# Reshaping an antibody interface on a bacterial thioredoxin family protein

The starting antibody Fv sat across a loop of its target, a bacterial thioredoxin family protein, and the neighboring helix and strand. All structures and outcomes here were computed, not measured.

Target: MKIQILGTGCLKCQKLAEAADTAAKELQLDYELEKITDINQIVALGAMLTPALAVDGEIKVMGKVPAVDELKSILQQ

Starting design: VH: EVQLLESGGGLVQPGGSLRLSCAASGFTFSLYSMAWVRQAPGKGLEWVSRILDDGSSAHYADSVKGRFTISRDNSKNTLYLQMNSLRAEDTAVYYCAGNPSEYETGGIFRHSNQLDHWGQGTLVTVSS VL: DIQMTQSPSSLSASVGDRVTITCRASQSKYVLVAWYQQKPGKAPKLLIYKNSNLQTGVPSRFSGSGSGTEFSLTISGLQPDDFATYYCQQIGRPPYTFGQGTKVEIK

The two are predicted to dock like this:
Amino acid sequence: MKIQILGTGCLKCQKLAEAADTAAKELQLDYELEKITDINQIVALGAMLTPALAVDGEIKVMGKVPAVDELKSILQQ
Amino acid sequence: EVQLLESGGGLVQPGGSLRLSCAASGFTFSLYSMAWVRQAPGKGLEWVSRILDDGSSAHYADSVKGRFTISRDNSKNTLYLQMNSLRAEDTAVYYCAGNPSEYETGGIFRHSNQLDHWGQGTLVTVSS
Amino acid sequence: DIQMTQSPSSLSASVGDRVTITCRASQSKYVLVAWYQQKPGKAPKLLIYKNSNLQTGVPSRFSGSGSGTEFSLTISGLQPDDFATYYCQQIGRPPYTFGQGTKVEIK
């Protein structure tokens, strides 16, 4: 599973990365986590709001930091 | 040299309890996710349980949920499996196994689940 | 739970042959596969992880392939040392279910 955190390094971006990492670890997924801070790459992936979370190239979250339990549900979809 | 050594196997009656230990050396134990895998005599491999490197999450096969507890003591470089309410079908060689939990390259953090290293196993026999 | 159906259950081949062992997952989502070799009385040894990555120290005659629901382990140029039982394992998420195993016998 490829998890990408899309954002320019703001506080919400850091919180989303931490929550997503916590969620994926608790599920014991085999995953990669990458932070994408280049605005051109963020737009190319289809993010219109930051922070955003993509799973295998598909945007799942935009403009918010869900709770860990909600992220666990999202990573199981 | 990575080494994993299981102990605590033996003969136990149905309904009994047994605690397995796995002593780890030759690597930083606190950076490894650890698992138990069992193999009944003449049968295939069966995943039993896995615990994260810091002990914060544990998962179990349905066949052992509520009866078995995986735990670790990173200060002693030791993995444990507490087995309660043992049944004849729990008879197997129990392997301790593990892998490096987190690996970073080029700004990408990787979390892997394959089992890189295995112990030699300890036999548990559940029989009347 | 993701079930792994491994085939064949056994095979016989000659030294130098190309053999292929297959493993089918019950779903395509969240499946990554590892392959293990086990010799009688010994612990399993990791060969391949994440479908196609060769583990350090494993001979290059071993290769893994596949995606979705179909995965294969290929041994190109079978050697006497390859006489063993081979297992696939789903490693993407718990439960990390193993296939039933394939025994490779040399003629």
């Amino acid at each position: 599973m490829k998890i990408q955190i899309l954002g320019t390094g703001c506080l919400k971006c850091q919180k989303l990365a931490e929550a997503a990492d916590t969620a994926a670890k608790e599920l014991q997924l085999d995953y990669e986590l990458e932070k994408i801070t280049d605005i051109n790459q963020i737009v190319a992936l289809g993010a219109m709001l930051t922070p955003a979370l993509a799973v295998d190239g598909e945007i799942k979250v935009m403009g918010k930091v869900p709770a860990v339990d909600e992220l666990k549900s999202i990573l199981q979809q | 040299e990575v080494q994993l050594l299981e102990s605590g196997g033996g003969l136990v009656q149905p309904g009994g309890s047994l605690r397995l230990s796995c002593a780890a050396s030759g690597f930083t134990f606190s950076l490894y996710s650890m698992a138990w895998v069992r193999q009944a005599p003449g049968k295939g491999l069966e995943w039993v349980s896995r615990i994260l490197d810091d002990g914060s999450s544990a998962h179990y096969a349905d066949s052992v949920k509520g009866r078995f507890t995986i735990s670790r003591d990173n200060s002693k470089n030791t993995l444990y499996l507490q087995m309660n309410s043992l049944r004849a079908e729990d008879t197997a060689v129990y392997y301790c196994a593990g892998n490096p939990s987190e690996y970073e390259t080029g700004g990408i953090f990787r979390h892997s689940n394959q089992l890189d290293h295995w112990g030699q196993g300890t036999l548990v026999t559940v029989s009347s | 739970d993701i079930q792994m159906t491994q085939s064949p259950s056994s095979l016989s081949a000659s030294v130098g042959d190309r053999v292929t062992i297959t493993c089918r997952a019950s779903q395509s989502k969240y499946v990554l596969v590892a392959w293990y070799q086990q010799k009688p009385g010994k612990a399993p040894k990791l060969l391949i992880y994440k479908n196609s990555n060769l583990q350090t120290g494993v001979p290059s005659r071993f290769s893994g392939s596949g995606s979705g629901t179909e995965f294969s382990l290929t041994i190109s140029g079978l050697q006497p040392d390859d006489f063993a039982t081979y297992y696939c394992q789903q490693i993407g998420r718990p439960p990390y279910t193993f296939g039933q195993g394939t025994k490779v016998e040399i003629k």

Numbering is sequential along each chain; residues without a chain label are the target's. Heavy-chain CDR-H2 surrounded Q28, while CDR-H3 followed the strand from Y31 to E34. The light chain met D30 and both ends of the target, at M1 and Q77. Each step modified the incumbent, the best design so far.

## 1. Heavy-chain R50T + F109L + R110N, light-chain Y30T

Heavy-chain R50 had hydrogen-bonded to Q28, F109 had paired backbones with L33, and R110 had formed a salt bridge with E32. Light-chain Y30 had touched M1, Q76 and Q77. The variant was expected to be a far weaker binder. It could not be placed reliably, so no single replacement could be blamed.

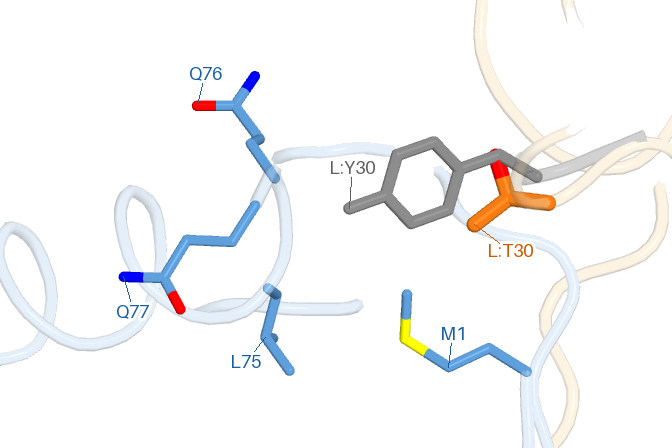
Light-chain Y30T near M1, Q76 and Q77, overlaid on the incumbent's pose, with the old side chain gray, the new one orange and target residues blue. The close-ups each come from a single predicted structure, whose polar contacts are dashed; the text goes by what most predictions agree on, which may be fewer bonds.

## 2. Heavy-chain I108V, light-chain L32K

Heavy-chain I108 had rested against E32 and E34, and light-chain L32 against D30. Predicted affinity was essentially unchanged. Both new residues kept those contacts, but the lysine made no salt bridge with D30, perhaps explaining why its charge brought no benefit.

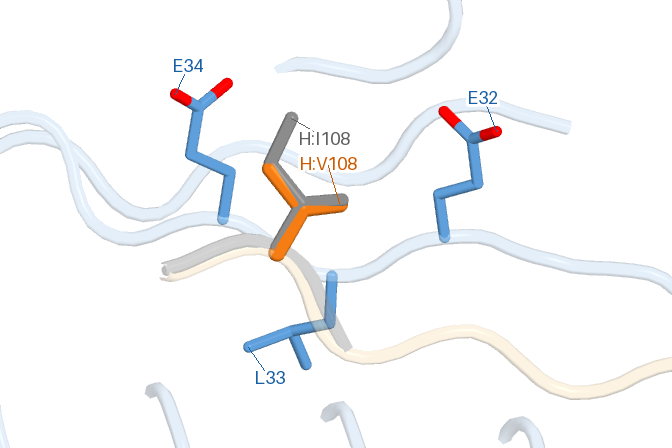
Heavy-chain I108V beside E32, L33 and E34.

## 3. Heavy-chain L52N + I108Y, light-chain K50R + G92N

Heavy-chain L52 had lain against K25 and Q28, and I108 against E32 and E34. Light-chain K50 had a salt bridge with D30, and G92 a backbone bond to it. The combination was computed to be unfavorable.

The tyrosine hydrogen-bonded to E34, and the arginine bridged D30 and E32. However, heavy-chain N52 only grazed the target, while heavy-chain R50 and S57 each lost a hydrogen bond to Q28. Loosening around Q28 may have outweighed the gains.

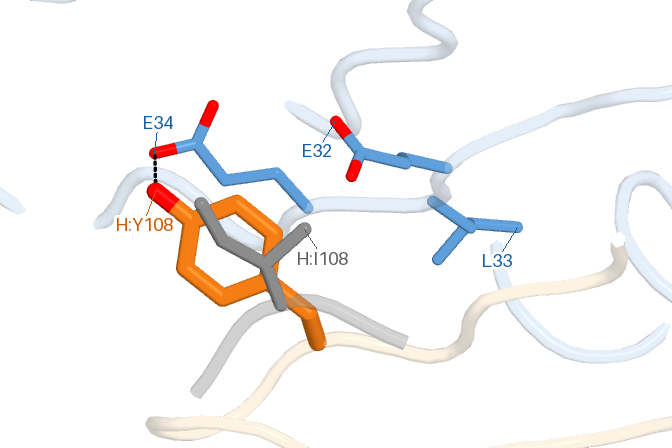
Heavy-chain I108Y beside E32, L33 and E34.

## 4. Heavy-chain I108V + R110K, light-chain Y30N + I91V

Heavy-chain I108 and R110 had flanked E32. Light-chain Y30 had covered the target's termini, while I91 had just brushed D30. These replacements were predicted to be tolerated. The lysine touched E32 without a salt bridge and the asparagine made only glancing contact, suggesting that neither original interaction was essential.

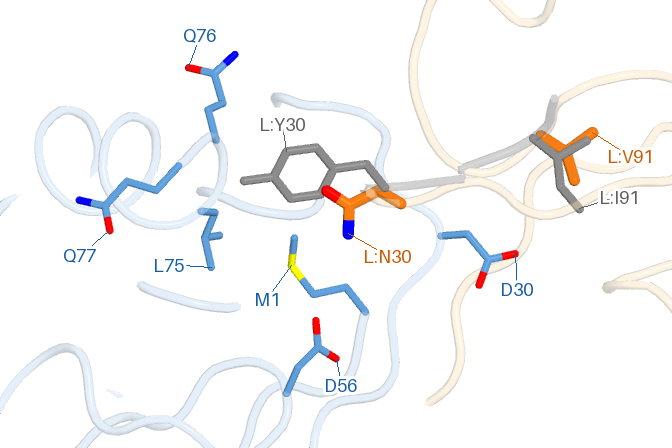
Light-chain Y30N + I91V near M1, D30, D56 and Q77.

## 5. Heavy-chain L52Y, light-chain Y30L

Heavy-chain L52 had contacted K25 and Q28, and light-chain Y30 the termini. Predicted affinity decreased. The new tyrosine touched K25 but not Q28, heavy-chain R50 again lost a hydrogen bond to Q28, and the leucine made little contact. A poorer fit around Q28 was plausible, though neither replacement was tested alone.

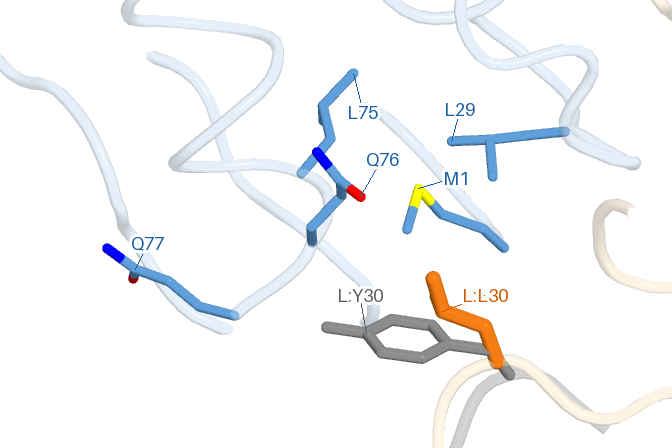
Light-chain Y30L near M1, L29, L75 and Q76.

## 6. Heavy-chain H111R + S112T

Heavy-chain H111 had nestled against K25 and Y31, hydrogen-bonding to Y31 through both backbone and side chain. Heavy-chain S112 had skimmed D30. The variant was expected to be a stronger binder and became the incumbent.

The arginine kept the packing and backbone bond, despite bringing positive charge near K25, and the threonine still only skimmed D30. Salt bridges appeared from heavy-chain D54 to K25 and light-chain K50 to E32, so the benefit may have been indirect.

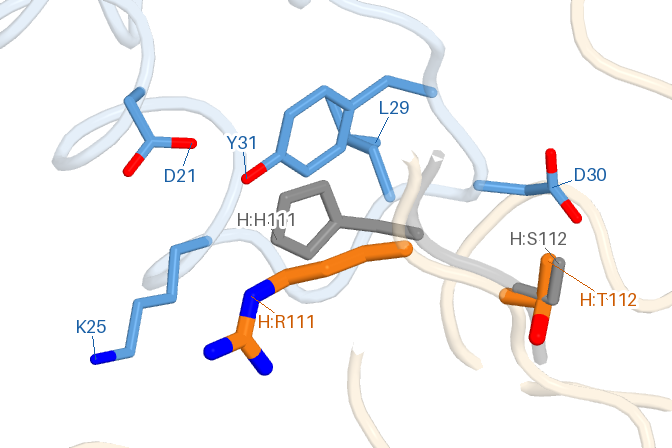
Heavy-chain H111R + S112T near K25, D30 and Y31.

## 7. Heavy-chain S57G + H59Y + R111L, light-chain K50R

Heavy-chain S57 and H59 had hydrogen-bonded to Q28, and R111 had lain against K25 and Y31. Light-chain K50 had bridged D30 and E32. The set was predicted to be severely damaging. No dependable pose emerged; disturbing Q28's polar partners was one possible cause.

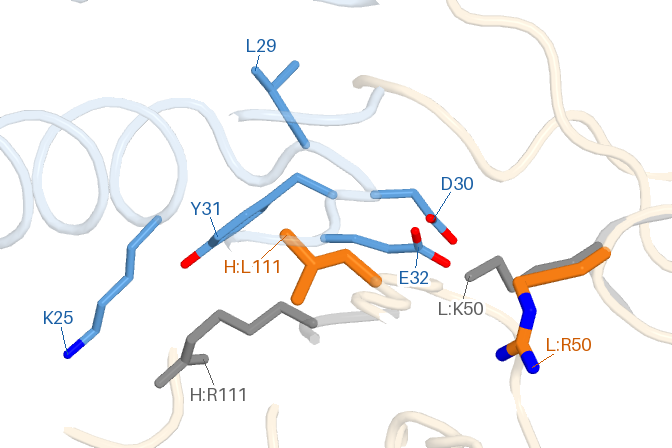
Heavy-chain R111L and light-chain K50R near K25, D30, Y31 and E32, overlaid on the incumbent's pose.

## 8. Heavy-chain F109Y, light-chain Y30N + P94R + Y96Q

Heavy-chain F109 had paired backbones with L33. Light-chain Y30 had touched the termini, P94 had leaned on Q28, and Y96 had bonded to Q28's backbone. A weaker binder was expected from this combination.

The new tyrosine added contacts with D21, Y31 and L33, but light-chain R94 and Q96 hardly reached the target. With Y30N tolerated earlier, suspicion fell on reduced support for Q28.

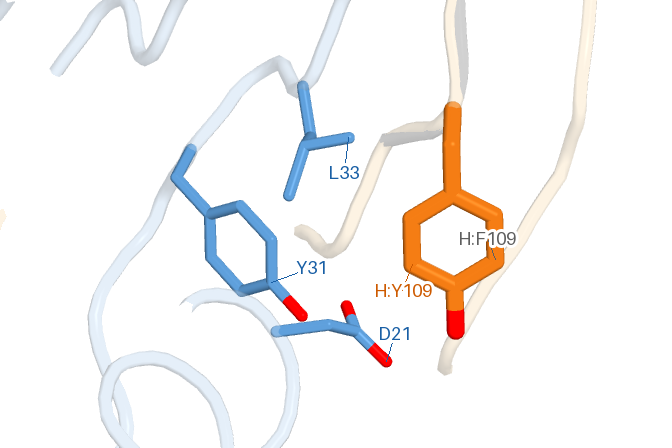
Heavy-chain F109Y beside D21, Y31 and L33.

## 9. Heavy-chain I51L + S56L + R110Y, light-chain Y30S

Heavy-chain I51 and S56 had only brushed Q28 and K25, respectively. Heavy-chain R110 had bridged to E32, and light-chain Y30 had met the termini. Predicted affinity decreased sharply.

Of the new residues, only the tyrosine kept steady contact, with E32. Heavy-chain R50 lost its hydrogen bonds to Q28, and S57 its bond to E26, hinting that the leucines had shifted CDR-H2.

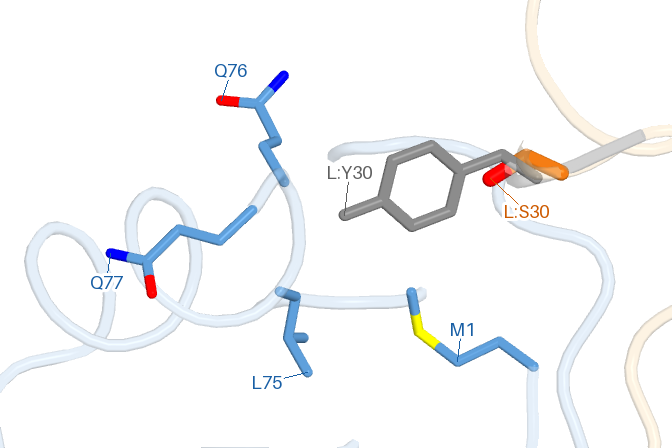
Light-chain Y30S near M1, L75, Q76 and Q77.

## 10. Heavy-chain F109L, light-chain L32V

Heavy-chain F109 had bonded to L33, and light-chain L32 had touched D30. The pair was computed to be neutral, leaving the incumbent in place. Both contacts survived, probably because a backbone bond needs no aromatic ring and valine could still reach D30.

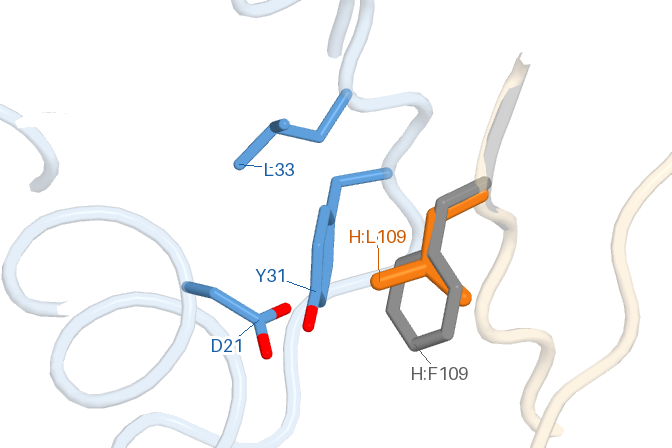
Heavy-chain F109L beside D21, Y31 and L33.

## 11. Heavy-chain R110H, light-chain Y30N

Heavy-chain R110 had formed a salt bridge with E32, and light-chain Y30 had contacted M1, Q76 and Q77. Predicted affinity held steady. The histidine lay against E32 without a salt bridge, and the asparagine grazed M1, D56 and L75. Exposed salt bridges often contribute little because water competes for both charges, which may have applied here.

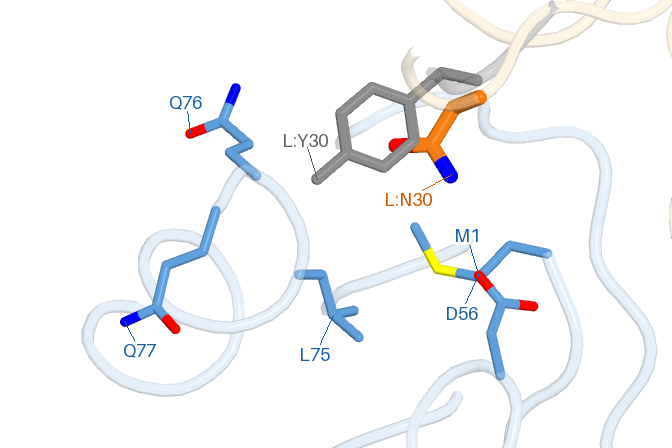
Light-chain Y30N near M1, D56 and L75.

## 12. Heavy-chain E104I + F109L

Heavy-chain E104 had no persistent target contact, while F109 had paired with L33. Both replacements together were predicted to be tolerated. The isoleucine also stayed clear of the target and the leucine kept the backbone bond, leaving little to change.

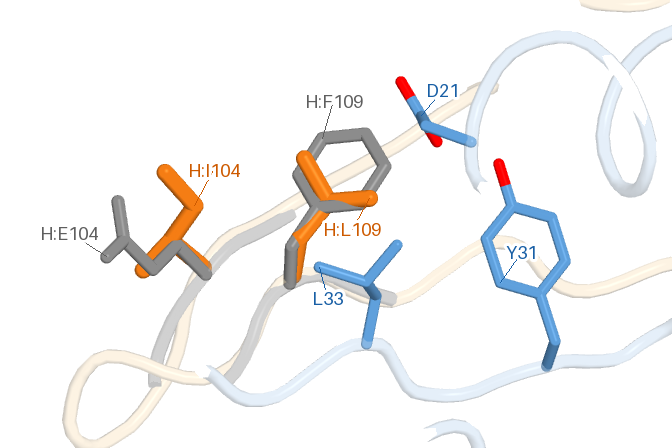
Heavy-chain E104I + F109L, with target residues D21, Y31 and L33.

## 13. Light-chain Y30N + L32V

Light-chain Y30 had reached the termini, and L32 had met D30. The variant was expected to bind about as well as the incumbent. The valine retained D30 while the asparagine only skirted M1 and D56, again suggesting that the tyrosine was dispensable.

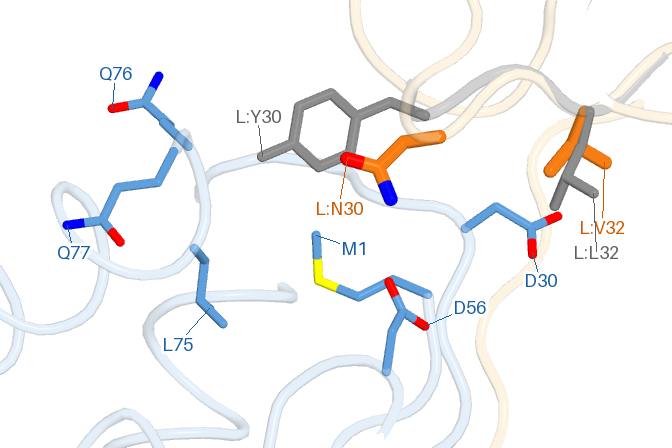
Light-chain Y30N + L32V near M1, D30 and D56.

## 14. Heavy-chain I108V, light-chain L32V

Heavy-chain I108 had touched E32 and E34, and light-chain L32 had touched D30. The computed effect was negligible. The valines preserved these contacts, so the extra carbon at each position apparently added little.

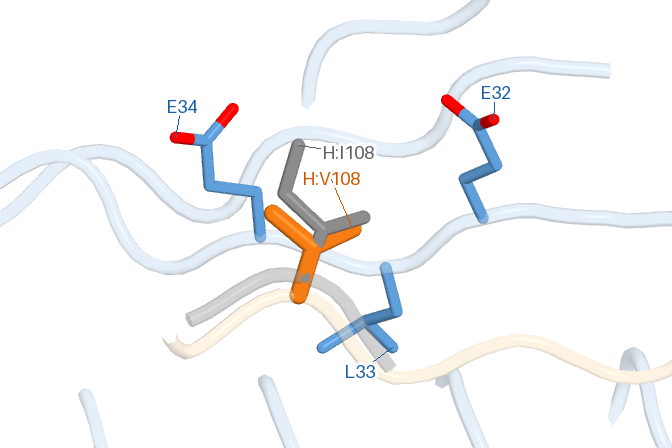
Heavy-chain I108V next to E32, L33 and E34.

## 15. Heavy-chain F109L + R110H, light-chain Y30H + Y96S

Heavy-chain F109 and R110 had engaged L33 and E32. Light-chain Y30 had covered the termini, and Y96 had bonded to Q28's backbone. The combination was predicted to be advantageous and became the incumbent.

The heavy-chain replacements stayed in contact with L33 and E32. Light-chain H30 touched M1 and hydrogen-bonded to D56, while S96 lost contact. D30 gained packing from heavy-chain T112 and a backbone bond from N113, but lost its salt bridge with light-chain K50. Because F109L and R110H had appeared in neutral variants, the light-chain pair was the likelier source, though neither member was isolated.

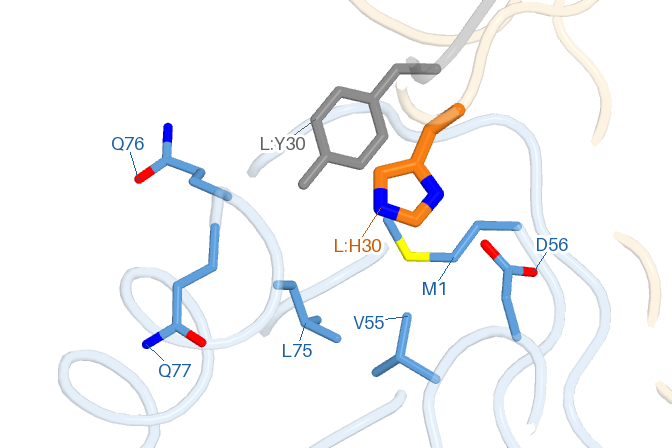
Light-chain Y30H near M1, V55 and D56.

## 16. Heavy-chain L52M + R111P

Heavy-chain L52 had contacted K25 and Q28, and R111 had paired backbones with Y31. The variant was computed to be strongly unfavorable, and its pose was uncertain. Proline lacks a backbone amide hydrogen and may have broken the strand pairing, although the methionine could also have contributed.

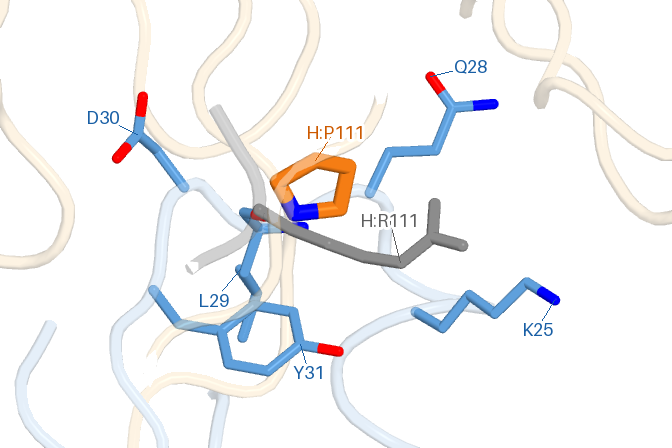
Heavy-chain L52M's companion replacement, R111P, near K25 and Y31, overlaid on the incumbent's pose.

## What this target wants

The best design came from step 15, carrying heavy-chain F109L + R110H + H111R + S112T and light-chain Y30H + Y96S. Its interface was confidently modelled, and it was expected to be a stronger binder than the start.

Final design: VH: EVQLLESGGGLVQPGGSLRLSCAASGFTFSLYSMAWVRQAPGKGLEWVSRILDDGSSAHYADSVKGRFTISRDNSKNTLYLQMNSLRAEDTAVYYCAGNPSEYETGGILHRTNQLDHWGQGTLVTVSS VL: DIQMTQSPSSLSASVGDRVTITCRASQSKHVLVAWYQQKPGKAPKLLIYKNSNLQTGVPSRFSGSGSGTEFSLTISGLQPDDFATYYCQQIGRPPSTFGQGTKVEIK

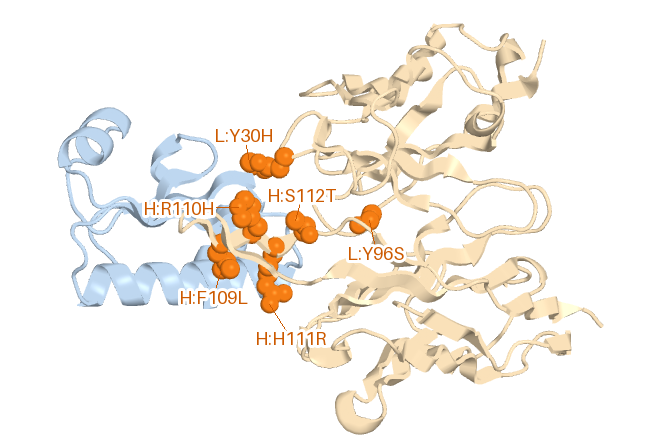
The final complex, with the target pale blue, the binder pale orange and side chains differing from the start as orange spheres.

The predictions favored keeping Q28 enclosed by polar heavy-chain R50, S57 and H59, aliphatic heavy-chain L52 and compact light-chain P94. They also favored backbone pairing from heavy-chain positions 109 and 111 to L33 and Y31, and from light-chain G92 to D30. Leucine sufficed at heavy-chain 109, and arginine with a neighboring threonine suited 111, with heavy-chain D54 countering K25.

Valine was adequate at heavy-chain 108 and light-chain 32, heavy-chain 110 needed no salt bridge, and histidine at light-chain 30 could reach D56. Combinations that altered CDR-H2 or put proline at heavy-chain 111 were disfavored, and extra contacts elsewhere did not appear to make up for a looser hold on Q28.